Client: How does a nanobody cover exposed aromatic rings while accommodating the acidic side chains around them? That is the problem at this site on succinylglutamate desuccinylase from Gammaproteobacteria.

Target: MLAENQPYSPISVFADEPMVMTRIYDAEVNLAVWNRSLARQVVDYAELLCQQSVALQLRSIVEPASTTQHLIDGLPDKTGRLDFVKDVAGLVEMFADLFELERVGIRLSIIDNTMCPRFHTDHLPCRLVTSYAGAATQWLPEATVDRSKLGAGAAGLPDHLSGIYCDPAMIQQLNTGDVALLKGDGWHGNSGYGIVHRSPAINIDEKRLLLTLDFAE

Starting nanobody: DVQLVESGGGLVQPGGSLRLSCAASGFTSSIRSMGWFRQAPGKEREFIGAIGWRRGRTFYAVSVKGRFTISRDNSKNTLYLQMNSLRPEDTAVYYCAADRLALFASEETIAYWGQGTLVTVSS

Predicted starting complex, target first:
């Protein structure tokens, strides 16, 4: 059942200023994206992490004030580490401030698999994602998505066969470095209207460095 | 333990205004937001709006945006709902709630609920 009193289709908003992320509080906004360019030192460190032979899976709950030291302790001591960690800590601070959180769940992962991604919505209220290296999140504008094909509605078919979209040219993709807030079905008044998104497929020799921030108690 | 007590409900004519209050006692630093819900007879409980307790960010359901205003007095641990341009469909029991998270992610996870105050909009 769709949320009562949702009189219009969800929209996405984009700007090159971080204040755009406050638009997530508008009832009609499902996706708020801060378009940005990463500093060279951050890019270089992210690429270095992707070249290492050991998979990185950093997962923790942090307070904003302790994020820098926590990440330094968990990441390789190579040129650019502090620049990278400052960027992540800045995003943690922004996310915590925007949602008045005491703690934030961090996931920082190297993604190197080629599994078939599926378009979905999140059951949680809101999530922050950014790719520091490699391909970024794909998403579908509301006008292009057939929500009846989500989950079991796909009947086990991959996205290009399920009918969740009719024209693959309509699939949108964020740029590496973009910071996105993904409003989910768990946001009050947004049941059935969460932003439809997926991880991109990647080639066997490609890697992504993905940051995800979630609410934590 | 946190207790929430609503007051200010009553009978009002269409087009009128009411101001509801929610007094919190036993308030702890773990509360991140407070908000208002309502339940009309025979309907599911409906989210109205919320305010973040530290920074005061507000958000509202579309059905009440522009007509209802949420505010707070942190010195008294009191939440307010100013309701203007009231309509018969606003008739409901109004509940105050307190959440450890800013967004009231699920009614089932909301930490504290008030007992409710009845608002009747009728000529």
């Amino acid at each position: 059942m769709l949320a009562e009193n949702q009189p219009y289709s969800p929209i996405s908003v984009f700007a090159d200023e971080p204040m755009v992320m406050t638009r997530i509080y508008d009832a009609e906004v499902n996706l708020a994206v801060w378009n940005r360019s990463l500093a060279r030192q951050v890019v270089d460190y992210a690429e270095l992490l992707c070249q290492q032979s050991v998979a990185l899976q950093l997962r923790s709950i942090v307070e904003p004030a302790s994020t820098t030291q926590h990440l330094i302790d968990g990441l390789p001591d190579k040129t650019g580490r502090l620049d990278f960690v400052k960027d992540v800590a800045g995003l943690v601070e922004m996310f915590a401030d925007l949602f008045e959180l005491e703690r934030v769940g961090i996931r920082l992962s190297i993604i190197d698999n080629t599994m078939c991604p599926r378009f979905h919505t999140d059951h949680l209220p809101c999530r922050l994602v950014t790719s520091y290296a490699g391909a970024a999140t794909q998403w579908l504008p509301e006008a292009t998505v057939d929500r009846s094909k989500l989950g079991a509605g796909a009947a086990g078919l991959p996205d290009h066969l399920s009918g969740i979209y009719c024209d693959p040219a309509m699939i949108q993709q964020l740029n590496t470095g973009d910071v996105a807030l993904l409003k989910g079905d768990g946001w009050h008044g947004n049941s059935g209207y969460g932003i439809v998104h997926r991880s991109p497929a990647i080639n066997i020799d490609e890697k992504r460095l993905l940051l995800t921030l979630d609410f934590a108690e | 333990d946190v207790q929430l007590v609503e007051s200010g409900g009553g009978l009002v004519q269409p087009g009128g205004s009411l101001r509801l209050s929610c007094a919190a006692s036993g308030f702890t630093s773990s509360i991140r937001s407070m908000g208002w819900f309502r339940q009309a007879p025979g309907k599911e409980r409906e989210f109205i709006g919320a305010i973040g307790w530290r920074r005061g960010r507000t958000f509202y359901a579309v059905s009440v945006k522009g007509r209802f205003t949420i505010s707070r007095d942190n010195s008294k641990n009191t939440l307010y709902l100013q309701m203007n341009s009231l309509r018969p469909e606003d008739t409901a029991v109004y509940y105050c709630a307190a959440d450890r998270l800013a967004l009231f992610a699920s009614e089932e996870t909301i930490a504290y609920w008030g007992q409710g105050t009845l608002v009747t909009v009728s000529s």

Consultant: Rings generally suit nonpolar partners, while carboxylates need water or polar company. Every structure and outcome here is computed, not measured. Mutations are always in the binder, and each variant is built on and compared with the best design so far.

Client: Take R54Y/R57V, in CDR2.

Consultant: R54 makes a backbone hydrogen bond to target E100, while R57 lies against target Y25 and L98 and pairs with D97. The variant scores far below the start, with no reliable pose. Removing two positive charges beside acidic residues may be the cost.

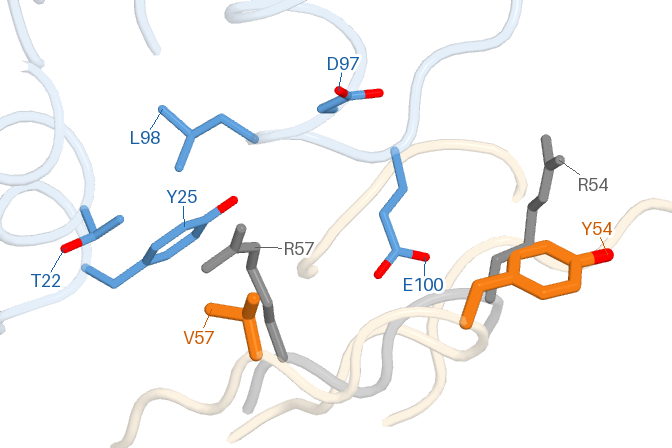
R54Y/R57V near target Y25, D97 and E100, with old side chains gray, new ones orange and target residues blue. Only one of the repeated predictions is pictured each time, with dashes for its possible hydrogen bonds; the text counts only contacts that most of the models share.

Client: What about L103R, in CDR3?

Consultant: L103 nestles among target Y25, F99, W187 and F215. Arginine is predicted to be damaging. Its placement is uncertain, but a charge probably suits this aromatic pocket poorly.

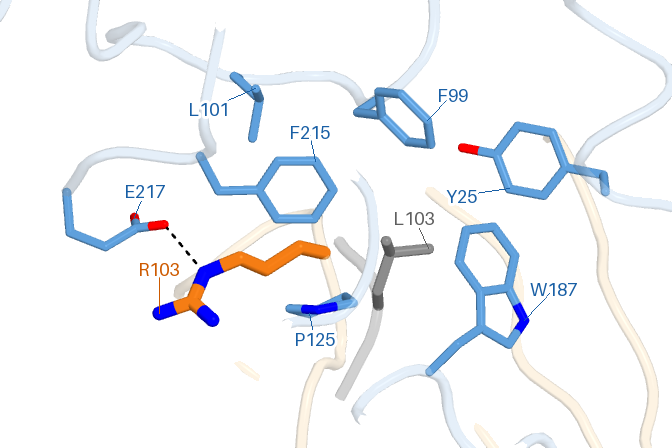
L103R among target Y25, F99, W187 and F215.

Client: And R54H/A102W?

Consultant: R54 bonds to target E100, and CDR3's A102 touches target F99. The pair is predicted to destabilize the complex greatly. No clear pose emerges; tryptophan may be too bulky, though histidine could also contribute.

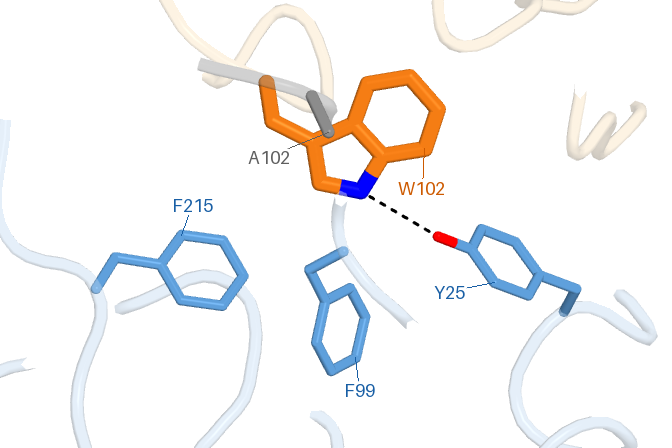
A102W beside target Y25, F99 and F215.

Client: How does R32N/S106R fare?

Consultant: R32, in CDR1, forms a salt bridge with target E102; S106, in CDR3, has no steady partner. This scores far below the start and lacks a dependable pose. Neutral asparagine cannot keep the bridge, which may be part of the reason.

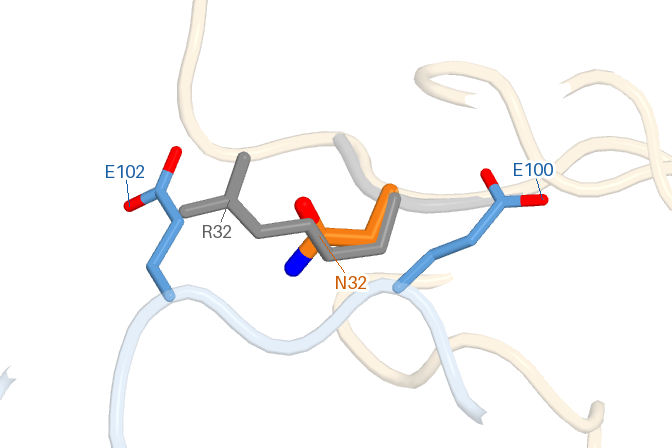
R32N beside target E100 and E102.

Client: What happens with R57T/F104H?

Consultant: R57 contacts target Y25, D97 and L98. CDR3's F104 rests on target H188 and makes a backbone hydrogen bond to it. The mutations are predicted to be very damaging, leaving the arrangement unresolved. Threonine's shorter reach or histidine's polarity could be responsible.

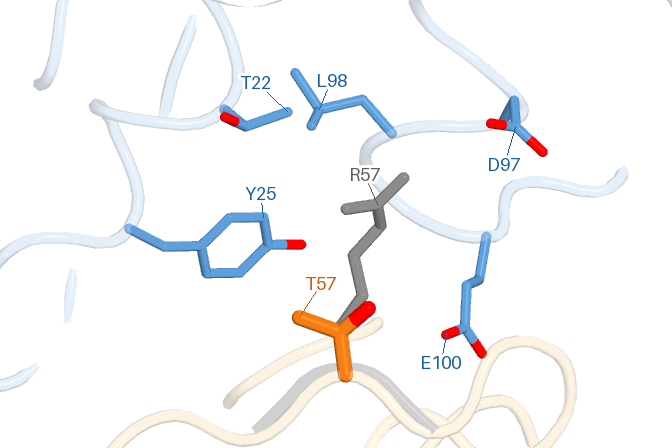
R57T laid onto the earlier design's pose, near target Y25, D97 and L98.

Client: And F104L alone?

Consultant: It replaces that same ring against target H188, and scores far above the start, becoming the best design so far. Leucine keeps the backbone bond but loses the packing. The contacts don't explain the gain, though the ring appears dispensable.

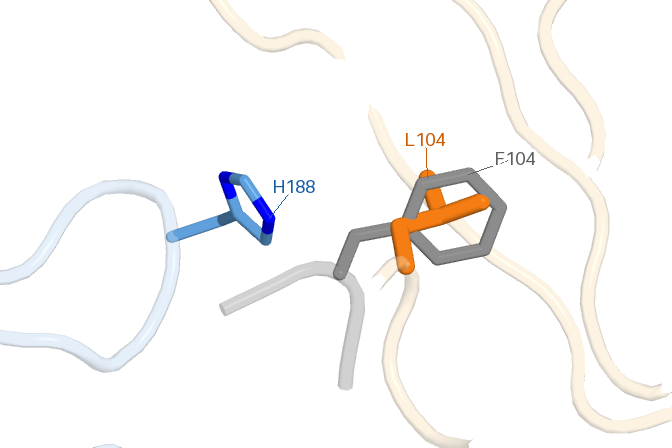
F104L beside target H188.

Client: What about R55K/F59L, both in CDR2?

Consultant: R55 pairs with target D97 and contacts E100, partly through a backbone bond. F59 lies against target Y25 and W187. The variant is predicted to destabilize the complex severely, with no trustworthy pose. Since lysine preserves the charge, the missing ring is a plausible but unisolated cause.

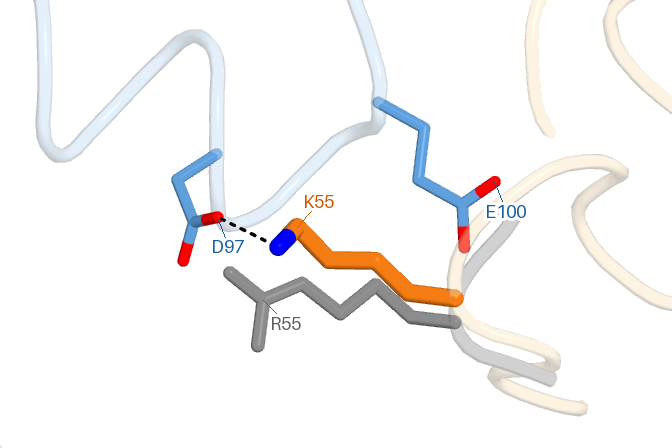
R55K near target D97 and E100.

Client: And R55G/A102P?

Consultant: R55 holds that bridge to target D97, while A102 now only grazes target F99, E100 and L101. The combination is predicted to be advantageous, and both mutations carry forward. G55 keeps the backbone bond, and P102 meets target L101. Binder positions 55 and 57 lose their bridges to D97, and binder W53 its bond to E100. Proline may stiffen CDR3, or glycine may ease the CDR2 turn.

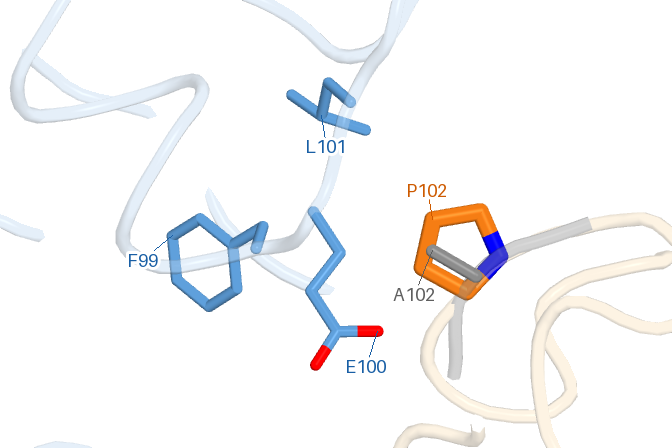
A102P beside target F99, E100 and L101.

Client: How about W53L/L103I?

Consultant: CDR2's W53 just brushes target E100, whereas L103 fills the aromatic pocket. This scores far below the best design so far. L53 remains marginal, and I103 touches target P125 and F215 but misses Y25, F99 and W187. New backbone bonds from binder A105 and S106 to target H188 apparently cannot compensate.

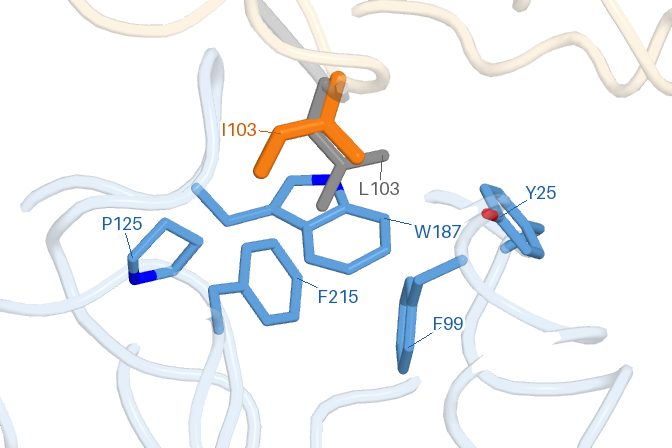
L103I among target Y25, F99, P125, W187 and F215.

Client: What does L104I do?

Consultant: L104 supplies a backbone bond to target H188. Its isomer is predicted to be highly damaging. That bond disappears, and binder L103 loses target Y25 and F99, although binder R32 and A105 gain hydrogen bonds. Branching next to the backbone probably shifts the loop.

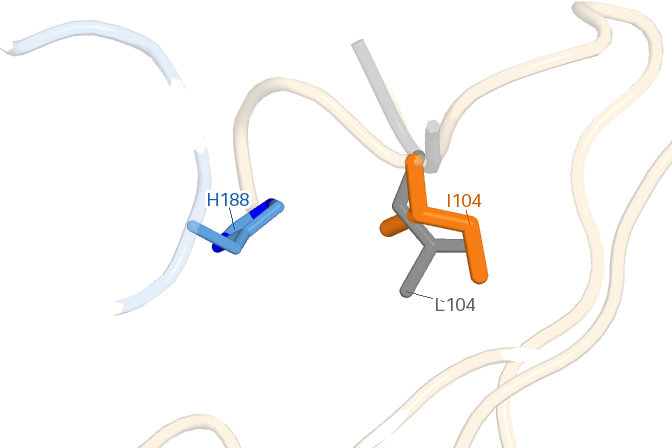
L104I beside target H188.

Client: And F59I/L103F?

Consultant: Both original residues contact target Y25 and W187, with L103 also reaching F99 and F215. A large destabilization is predicted, without a settled pose. Removing one ring and adding another may spoil the fit across this shared surface.

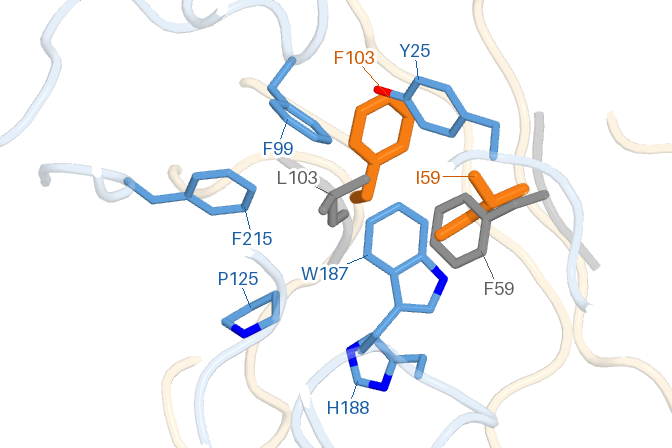
F59I/L103F near target Y25, F99, W187 and F215.

Client: What about R32K/F59I?

Consultant: R32 pairs with target E102, and F59 covers target Y25 and W187. The variant scores far below the best design so far and cannot be placed reliably. Keeping charge and hydrophobicity seems insufficient when the shapes change.

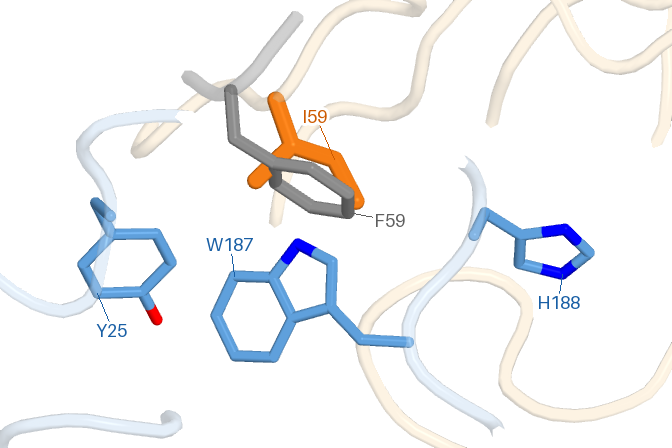
F59I near target Y25, W187 and H188.

Client: And L103F/A105I?

Consultant: L103 occupies the pocket, while nearby A105 skims target P125. Together the mutations are predicted to be very damaging. F103 retains target Y25 and F99 but loses W187 and F215, I105 makes only glancing contacts, and binder R54 loses a salt bridge to target E102. Perhaps the larger residues cannot seat fully.

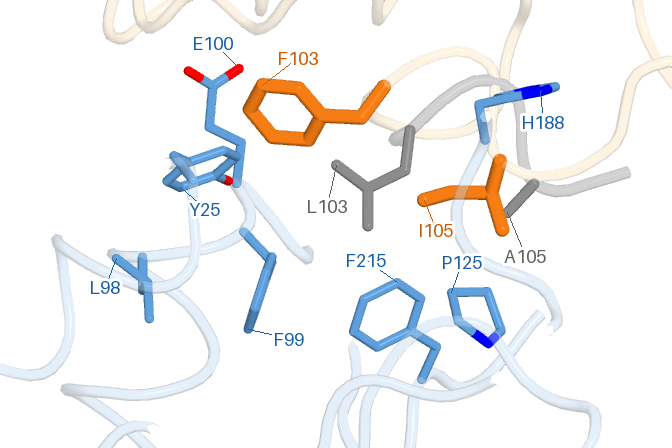
L103F/A105I near target Y25, F99, P125 and H188.

Client: How does R57G fare by itself?

Consultant: R57 still lies along target Y25 and L98, without its bridge to D97. Glycine is predicted to destabilize the complex sharply. It hardly reaches target E100, though binder W53 regains its backbone bond there. Arginine's long chain probably matters as a packing surface.

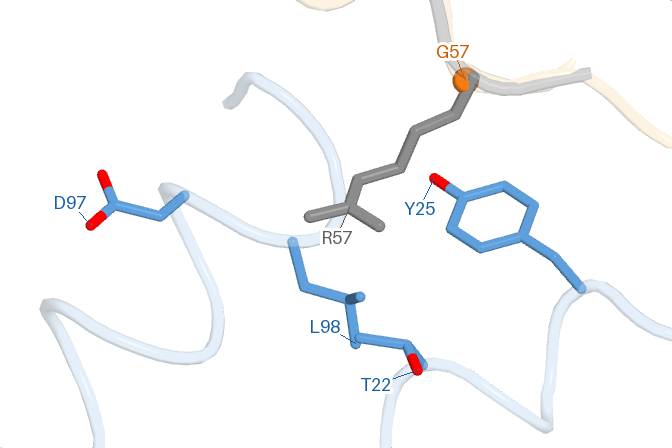
R57G near target T22, Y25, D97 and L98.

Client: What about G55K/T58V?

Consultant: G55 has its backbone bond to target E100, and CDR2's T58 lightly touches target Y25. The pair is predicted to be tolerated, scoring about level, and is not carried forward. V58 stays peripheral, while binder K55 and R57 both bridge to target D97 and CDR3 gains contacts. Those bridges may do little more than repay the cost of displacing water.

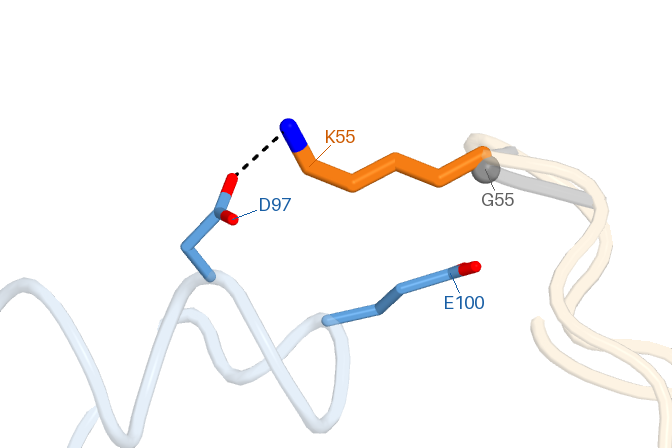
G55K beside target D97 and E100.

Client: And G52N/L103W?

Consultant: G52, in CDR2, scarcely meets target E100, and L103 sits among the target's rings. This scores far below the best design so far. There is no dependable pose to inspect; tryptophan may overfill the pocket, and asparagine's share is unknown.

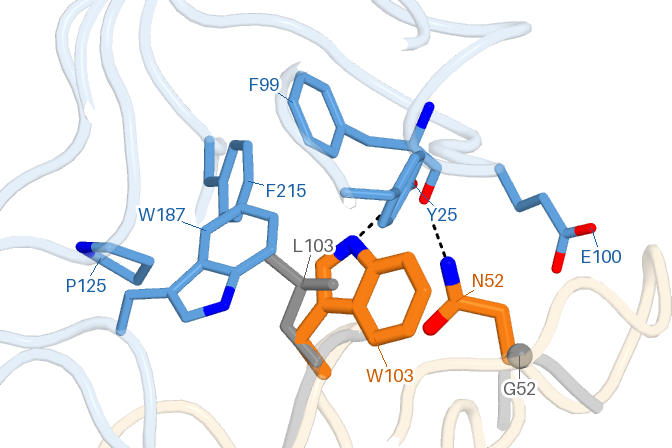
G52N/L103W near target Y25, F99, E100 and W187.

Client: What happens with G52L/L101V?

Consultant: G52 offers only that slight contact, and the binder's L101, in CDR3, leans on target E217. The mutations are predicted to stabilize the complex, and both are kept. L52 reaches target Y25, F99 and E100, while V101 retains E217. Binder R32 and A105 gain hydrogen bonds to target E100 and H188, respectively. Leucine plausibly fills unused space, though valine's contribution is not separated.

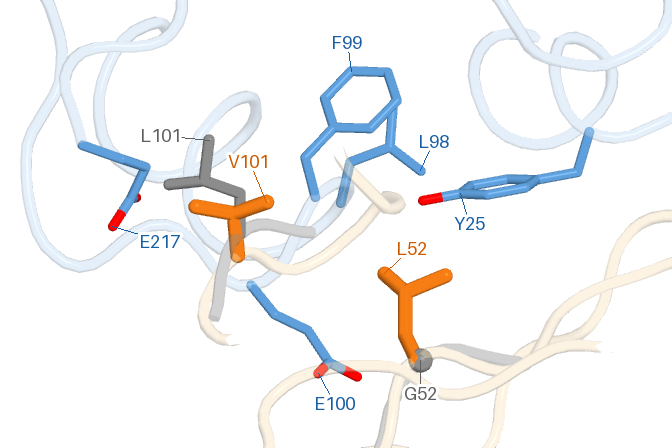
G52L/L101V near target Y25, F99, E100 and E217.

Client: And L52K?

Consultant: L52 lies against target Y25, F99 and E100. Lysine scores far below it. K52 hydrogen-bonds to target Y25 and the L98 backbone and pairs with E100, but loses F99, while binder R54 loses its bond to E100. Partly burying a charge probably costs more than these new bonds return.

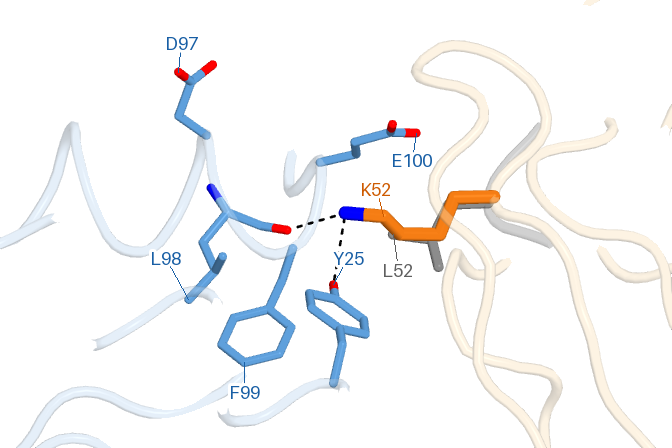
L52K among target Y25, L98, F99 and E100.

Client: Which design comes out best overall?

Consultant: The one carrying G52L/R55G/L101V/A102P/F104L, which scores far above the start and has a confidently predicted interface.

Its sequence: DVQLVESGGGLVQPGGSLRLSCAASGFTSSIRSMGWFRQAPGKEREFIGAILWRGGRTFYAVSVKGRFTISRDNSKNTLYLQMNSLRPEDTAVYYCAADRVPLLASEETIAYWGQGTLVTVSS

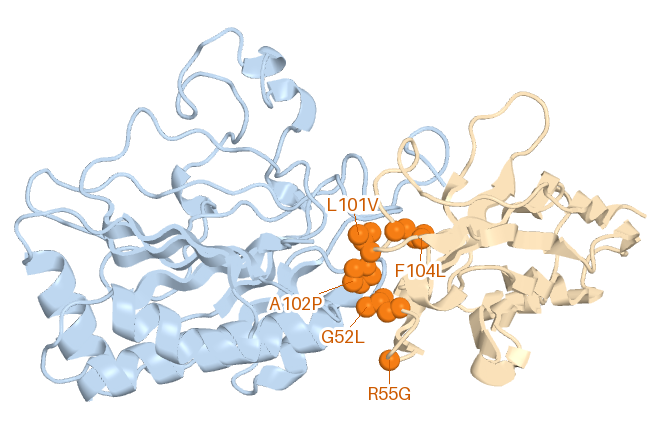
The whole final complex, with the target pale blue, the binder pale orange and side chains that differ from the start as orange spheres.

Client: So what does this target want from a binder?

Consultant: The predictions favor closely fitted nonpolar side chains over target Y25, F99, W187 and F215: leucine at binder positions 52 and 103 and phenylalanine at 59, with R57 lying against Y25. At target H188, they favor leucine at binder 104, backbone bonds from 104 and 105, and support from framework F37 and F47.

Along the acidic edge, the favored design pairs binder R32 and R54 with target E102 and makes backbone bonds from R54 and G55 to target E100. Binder V101 and P102 rest against target E217. Bridges to target D97 appear optional.

The predictions argue against positive charge at binder 52 or 103, isoleucine at 104 and glycine at 57. Variants with isoleucine or aromatics at 103, or replacements at 32, 54 or 59, also fare poorly, though always alongside a second mutation. Extra polar bonds do not appear to make up for a poorer fit against the rings.